# Fitting a minibinder to an alkylmercury lyase family protein

The surface this binder covers is an exposed β-strand edge, together with nearby loops and the start of a helix. It belongs to a bacterial alkylmercury lyase family protein, and the sequence used may be just one domain.

Target sequence: MKVELLHILDCPNTDIAEANARAALDAIGFVDVAVELVAIRTEAEATNSPFGGSPTLLVDGVDLFPTAPVRSLACRVYSTESGFAGAPTPEQIEAALRGASR

Starting binder, 65 residues: GNNDPDDEYFVDIVDKDGTVLREYRFETEKDALKFMHYLMRPGGIDYKDDPDLKDAQRVVVVRRN

This is the structural model for those sequences.
């Protein structure tokens, strides 16, 4: 299992997404799976990846929250119980990880 | 703008299909990027009560001439 967090430079939600992904992985027992940060700096890099806007979480190269890829520098909106946010909650990530693993 | 003063930059809030739900105009890419990051700051988005934005999926910077 490989977990990647794709982000643009200066994204205000990168640290939160990383922390939330770490919390979710630990909660389901993947304590030795790293969250690998991958910077998207250019439109070419966005196009050359399944980047869906910053932050995007990939599990084994597949977007954990399926959406259309983007070819530009972009931010991603997540709909949460408390409203719109720039990162998914630990609960959303945990639920998605449980669905993706089986 | 940058190298072409006729270029316009937009911050577009879009749905999953790329349909523009809301659009903000800027003269420079830097100002558009700053606004995008400002909108997306933790606690910075408060559009959940706007019926036009309930399907928002991404915020993108778009250049047009």

The binder's third strand pairs with the target backbone at C75 and V77. Its first helix and the following loop lie across that same target strand and reach target D10, P12, N13 and I16.

All structures and binding effects described here are computed, and none is measured. Each mutant is built on and compared with the working design, meaning the best sequence so far.

## The helix and the loop that follows it

M40L changes a binder helix residue that rests against target C75 and V77 and hydrogen-bonds through its backbone to target N13. The mutant is predicted to behave as a compromised binder, so M40 stays. No reliable bound arrangement emerges, which leaves no contacts to compare. Leucine is similarly hydrophobic, but its branched end may fit poorly where methionine's slim, flexible chain lies.

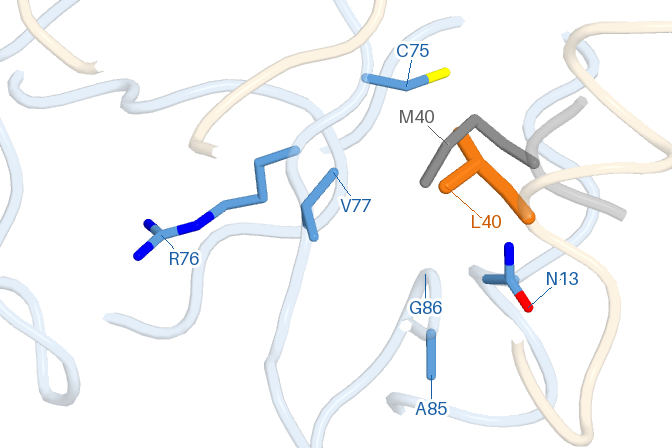
Binder M40L near target N13, C75 and V77, with the old side chain in gray, the new one in orange and target residues in blue. In every panel, a dashed line is a polar contact in that particular model; the description keeps to bonds found in a majority of the models.

H37F replaces a histidine, one helical turn earlier, that touches target D10 and P12. In the modelled complex, this mutant binds more favorably than the starting sequence and becomes the working design. The phenylalanine keeps those neighbors and adds target I8, C11 and C75. That packing may help, but the benefit could equally come from removing histidine, whose polar ring is costly to bury without hydrogen-bond partners.

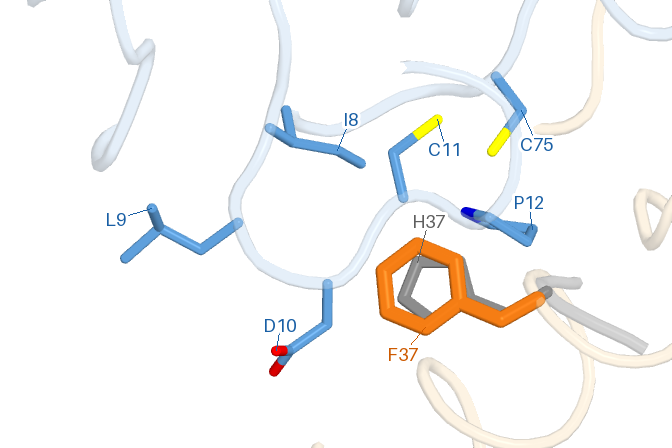
Binder H37F beside target I8, D10, C11, P12 and C75.

M40F/A56F puts aromatic rings in place of the methionine over target C75 and V77 and a loop alanine that only grazes target V77 and F84. With this pair, predicted binding gets worse, and neither is kept. Binder F40 retains the methionine's contacts and adds target R76, F56 settles against target V77 and F84, and binder R58 also meets target R76. The extra contact may come with crowding, though neither substitution can be blamed separately.

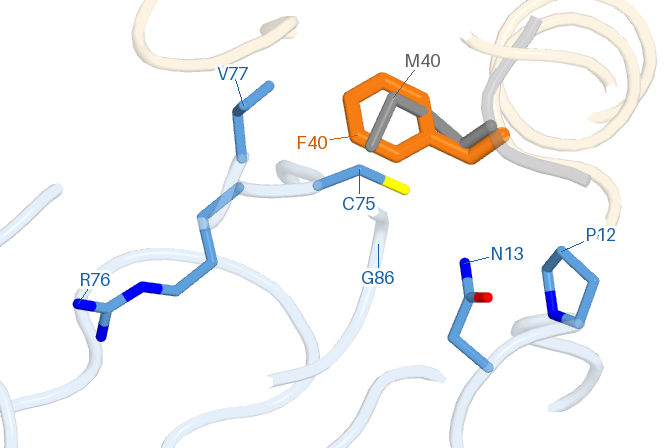
The binder's M40F substitution with target N13, C75, R76 and V77.

L53E/A56E alters two binder loop residues that both brush target F84, with A56 also skimming target V77. The computed grip loosens, and the pair is dropped. E53 still just reaches target F84, E56 lightly touches target S79, and binder R58 loses its hydrogen bond to target T67. Placing carboxylates beside a hydrophobic patch plausibly costs hydration and shifts the neighboring strand.

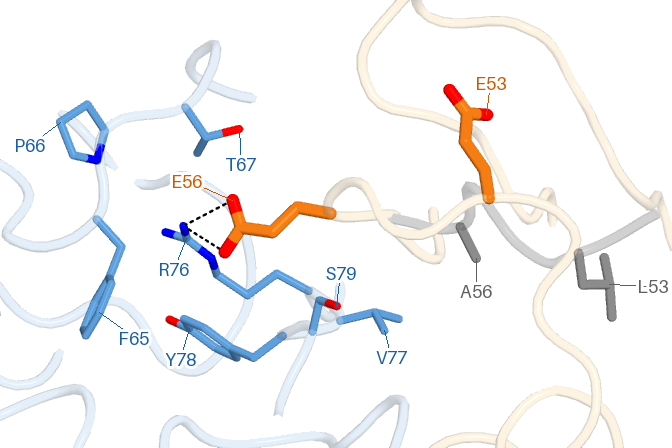
Binder L53E/A56E near target T67, V77 and S79, with the old binder overlaid on the new pose.

F37R exchanges the ring covering target I8, D10, C11, P12 and C75 for a long, charged side chain. The mutant is expected to behave much like the working design, which keeps F37. Arginine lies against target D10 and P12 and hydrogen-bonds to the backbone of target L9. That polar interaction may make up for the lost packing, suggesting that this target loop accepts more than one kind of chemistry.

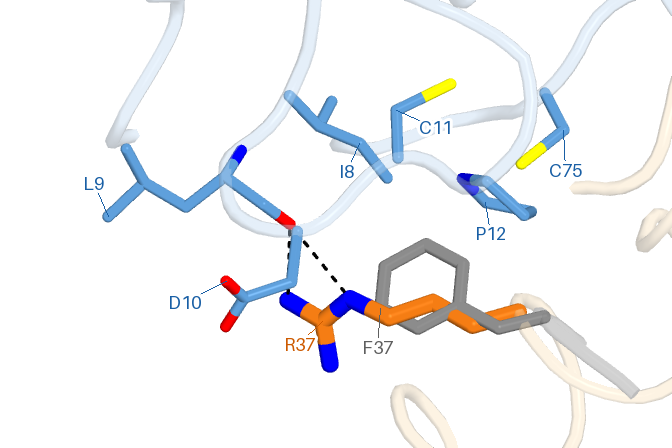
Binder F37R alongside target L9, D10 and P12.

M36W/M40I changes two helix methionines: M36 sits on target A74 and C75, and M40 on target C75 and V77. This mutant is predicted to bind far less favorably than the working design and is discarded. It has no dependable pose to inspect. A bulky indole and a β-branched isoleucine could each keep the helix from seating on the target strand, but their effects cannot be separated here.

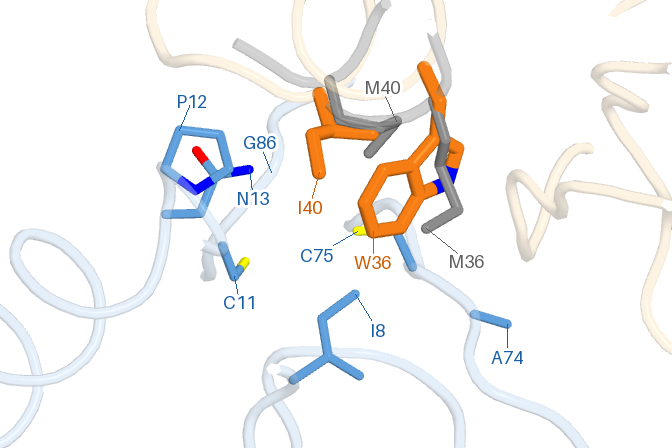
Binder M36W/M40I with target P12, N13, A74 and C75.

P42E replaces the proline just past the binder helix, which leans on target I16. Here predicted binding gets worse, so the proline remains. The glutamate finds no lasting partner on the target. The likely costs are a small hydrophobic contact and the backbone restraint that proline gives a loop.

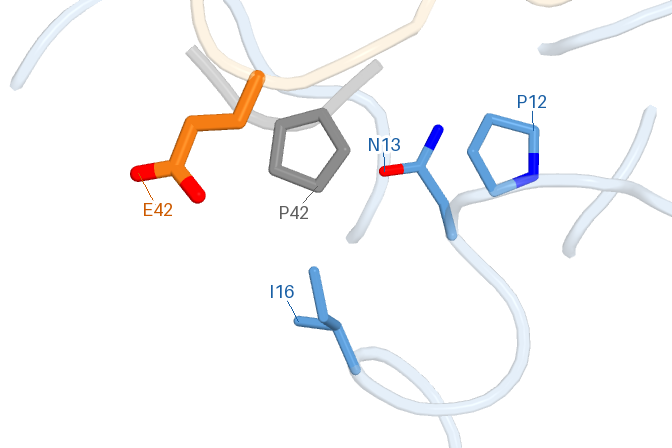
Binder P42E near target P12, N13 and I16.

F37V/Y47F shrinks the helix residue spanning target I8, D10 through P12 and C75, and removes the hydroxyl from a loop tyrosine touching target F84. The modelled grip stays about as it was, and neither substitution is adopted. V37 reaches only target D10 and P12, while F47 touches target V77 as well as F84. Binder E29 also comes close to the like-charged target E43. Gains and losses may cancel, or each may simply be small.

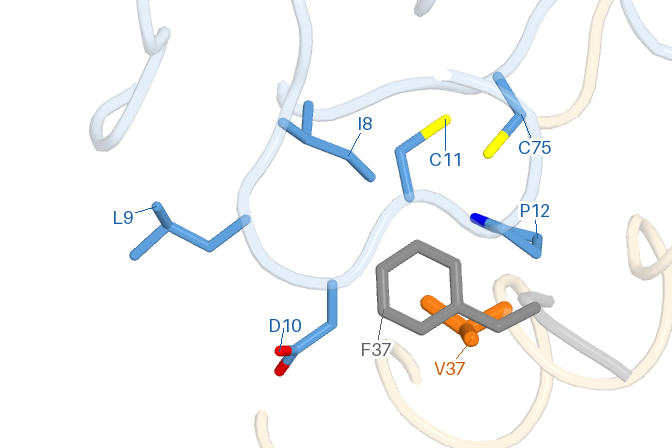
The binder's F37V substitution beside target I8, D10, P12 and C75.

M40A cuts the side chain lying over target C75 and V77 down to a methyl group. The mutant is predicted to be a severely compromised binder and is set aside. Alanine preserves the backbone hydrogen bond to target N13 and still touches target C75, but falls short of V77. Taken with the leucine result, this suggests that the site needs both methionine's reach and its shape.

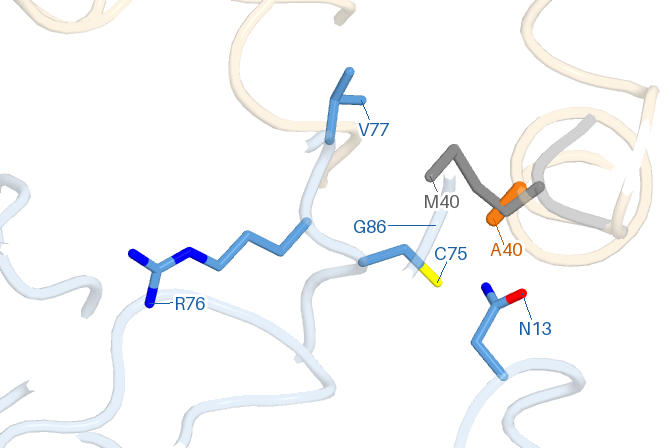
Binder M40A with target N13, C75 and V77.

F37L puts an aliphatic side chain in place of the ring that contacts target I8, D10, C11, P12 and C75. In the computed complex, it binds about as favorably as the working design, so F37 carries on. Leucine keeps target I8, D10 and P12, while binder V61 loses a backbone hydrogen bond with target L73. Since both leucine and arginine match phenylalanine, the earlier gain probably owes more to losing histidine than to any particular ring contact.

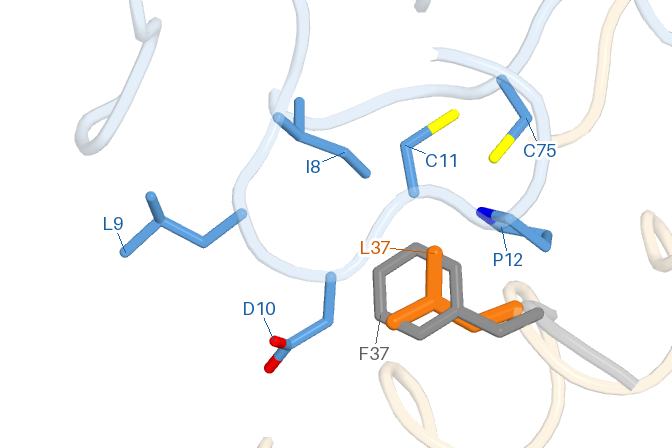
Binder F37L against target I8, D10 and P12.

## The paired strands and the flanking loop

V59L lengthens a residue in the binder's third strand whose backbone hydrogen-bonds with that of target C75. With this substitution, predicted binding gets better, and the working design becomes H37F/V59L. Leucine makes the same backbone bond and no new contact, while binder V60 eases away from target A74. The contacts do not explain the gain, though a larger side chain might improve packing within the binder.

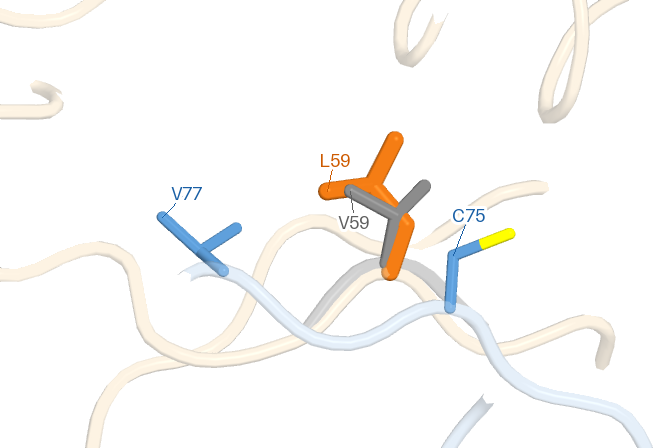
Binder V59L next to target C75 and V77.

V60I adds a carbon to the next strand residue, which now only skims target S72, L73 and A74. The expected grip is essentially unchanged, so the working design keeps valine. Isoleucine does make firmer contact with target A74, but that small patch apparently contributes too little to matter.

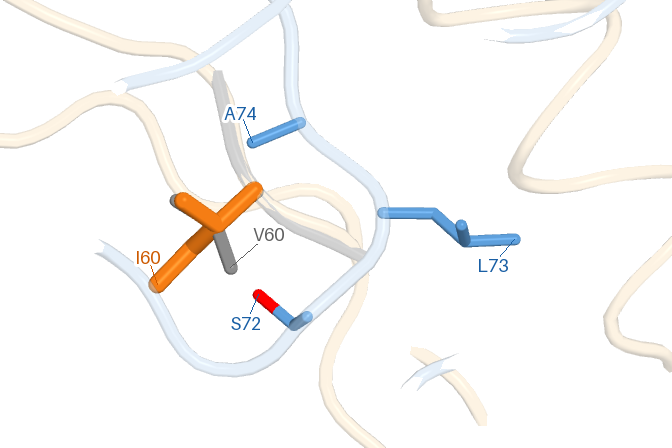
Binder V60I beside target S72, L73 and A74.

R58V removes an arginine that hydrogen-bonds to target T67 and the backbone of target A68 while lying against target V70. The mutant is modelled as a weaker binder and is not retained. Valine has no persistent target contact, and the backbone bonds from binder Q57, L59 and V61 to target V77, C75 and L73 disappear too. Valine normally suits a strand, so the likely inference is that the long, basic side chain helps hold the pairing in place.

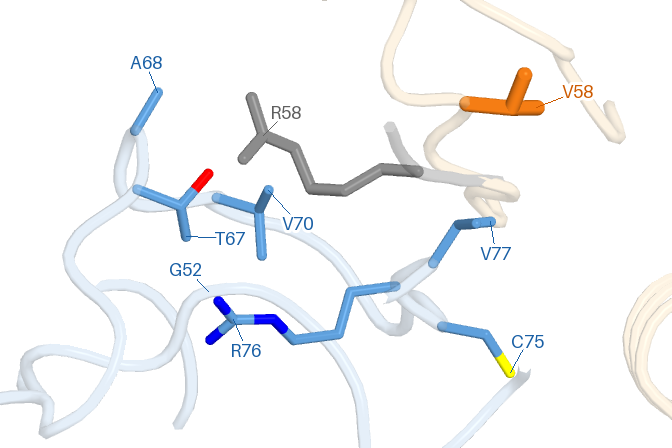
Binder R58V with target T67, A68, V70, C75 and V77.

L59A trims the leucine whose backbone pairs with target C75. This mutant is predicted to bind less favorably than the working design, and leucine stays. The backbone bond survives, and binder R41 and V60 even gain contact with target P12 and A74, respectively. Those changes do not account for the decline, which may instead reflect lost side-chain bulk supporting the strand.

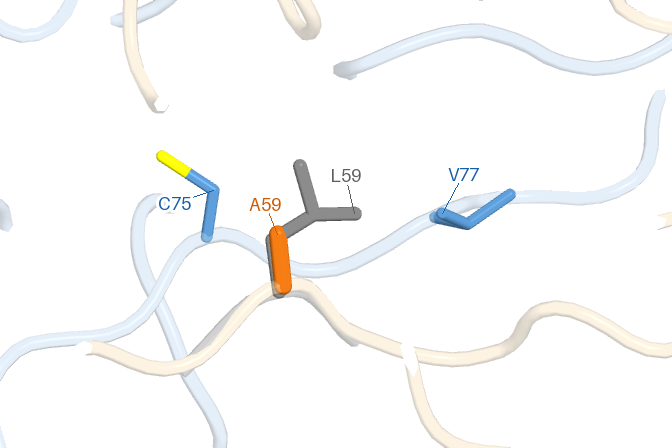
Binder L59A near target C75 and V77.

L59K introduces a positive charge at that same position opposite target C75. Predicted binding gets far worse, and the substitution is rejected. Lysine gives up the backbone pairing, touches target G52 and V70, and hydrogen-bonds to target T67 and the A68 backbone. Binder R58 loses its hold on target A68 and V70, and binder Q57 unpairs from target V77. The lysine seems to take over the arginine's site, pulling the strand out of register.

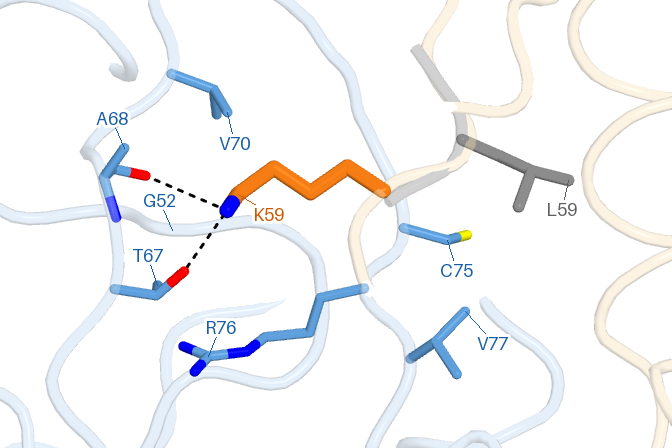
Binder L59K among target G52, T67, A68, V70 and C75.

P42W alters the binder loop by swapping the proline on target I16 for tryptophan. The computed grip weakens, so P42 is retained. Tryptophan makes no stable target contact, although binder K48 now meets target F84. With both a charged and a large hydrophobic replacement faring worse, proline's compact shape or rigidity is probably what counts.

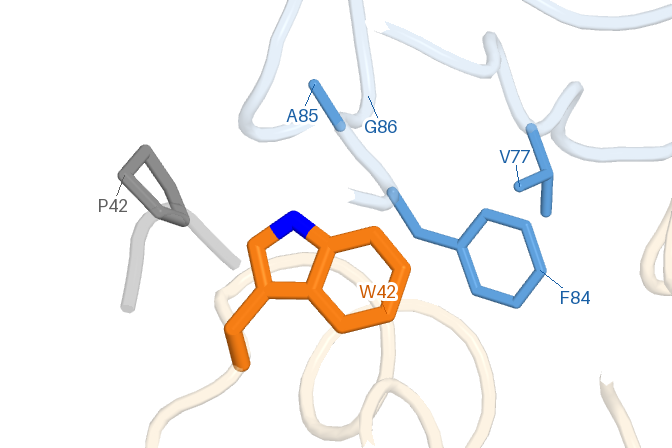
Binder P42W with target V77, F84, A85 and G86, the old binder superimposed on the new pose.

L59Y places an aromatic ring on the strand residue paired with target C75. The mutant is predicted to behave as an equivalent binder, and L59 remains. Tyrosine keeps the backbone bond and reaches target V77, while binder M40 loses V77 and binder V60 regains target A74. This looks like an even trade, consistent with a position that prefers a sizeable, uncharged side chain.

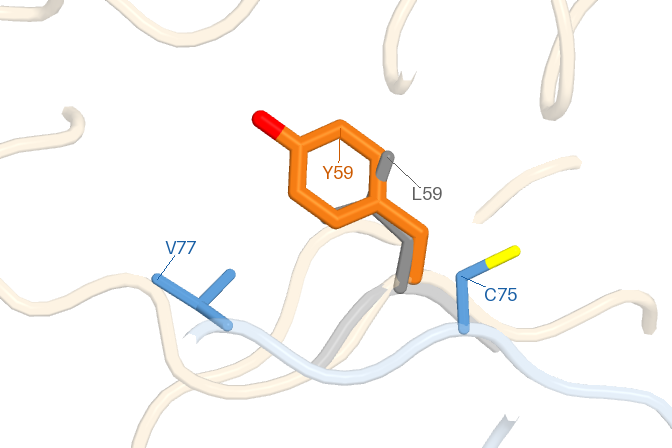
Binder L59Y beside target C75 and V77.

R58K/V60I changes the arginine that engages target T67, A68 and V70, along with the valine that brushes target S72, L73 and A74. In the modelled complex, this mutant binds more favorably than the working design, and both substitutions are carried forward. K58 preserves the hydrogen bonds to target T67 and the A68 backbone and nestles against target T67, V70 and R76, while I60 contacts target A74. Because V60I alone makes little difference, the slimmer lysine probably drives the gain, although it may need the isoleucine alongside it.

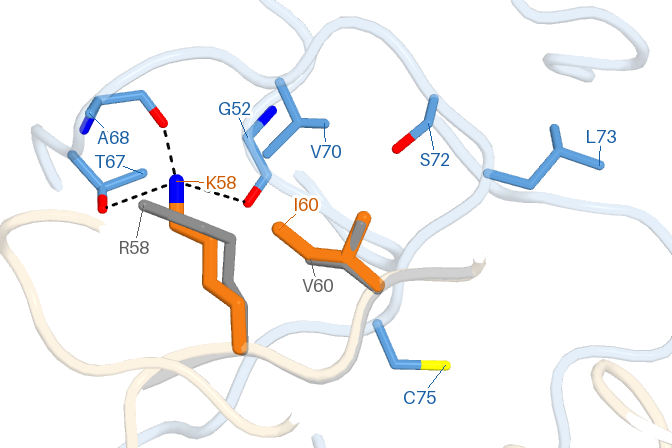
Binder R58K/V60I with target T67, A68, V70, S72 and L73.

## The interface as a whole

The best design overall is H37F/R58K/V59L/V60I. It is predicted to bind far better than the starting sequence, and its interface is modelled with confidence.

Final sequence: GNNDPDDEYFVDIVDKDGTVLREYRFETEKDALKFMFYLMRPGGIDYKDDPDLKDAQKLIVVRRN

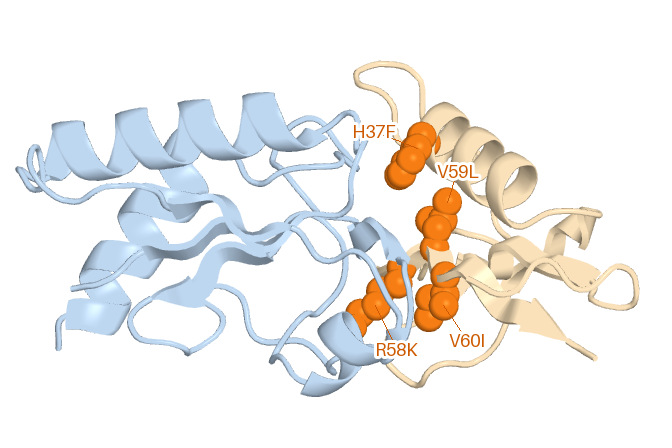
The whole final complex, with the target in pale blue, the binder in pale orange and side chains that differ from the start as orange spheres.

The predictions favor a binder that extends the target's sheet, with the backbones of binder residues 57, 59 and 61 paired to target V77, C75 and L73. Binder position 58 needs a long hydrogen-bond donor that reaches target T67 and A68, and lysine accompanied by I60 does best. Binder position 59 prefers a substantial uncharged residue such as leucine or tyrosine.

On the binder helix, the predictions favor methionine at position 40, over target C75 and V77. Binder M36 is sensible to retain, although it is never changed alone. Position 37 is more forgiving: phenylalanine improves on histidine, and leucine or arginine does about as well. In the following loop, proline is the preferred residue at position 42, against target I16.

The changes to avoid, on this computed evidence, are shortening or branching binder residue 40, replacing P42, putting valine at 58, and putting alanine or especially lysine at 59. Paired glutamates at 53 and 56 and paired phenylalanines at 40 and 56 are also disfavored, the latter despite touching more of the target.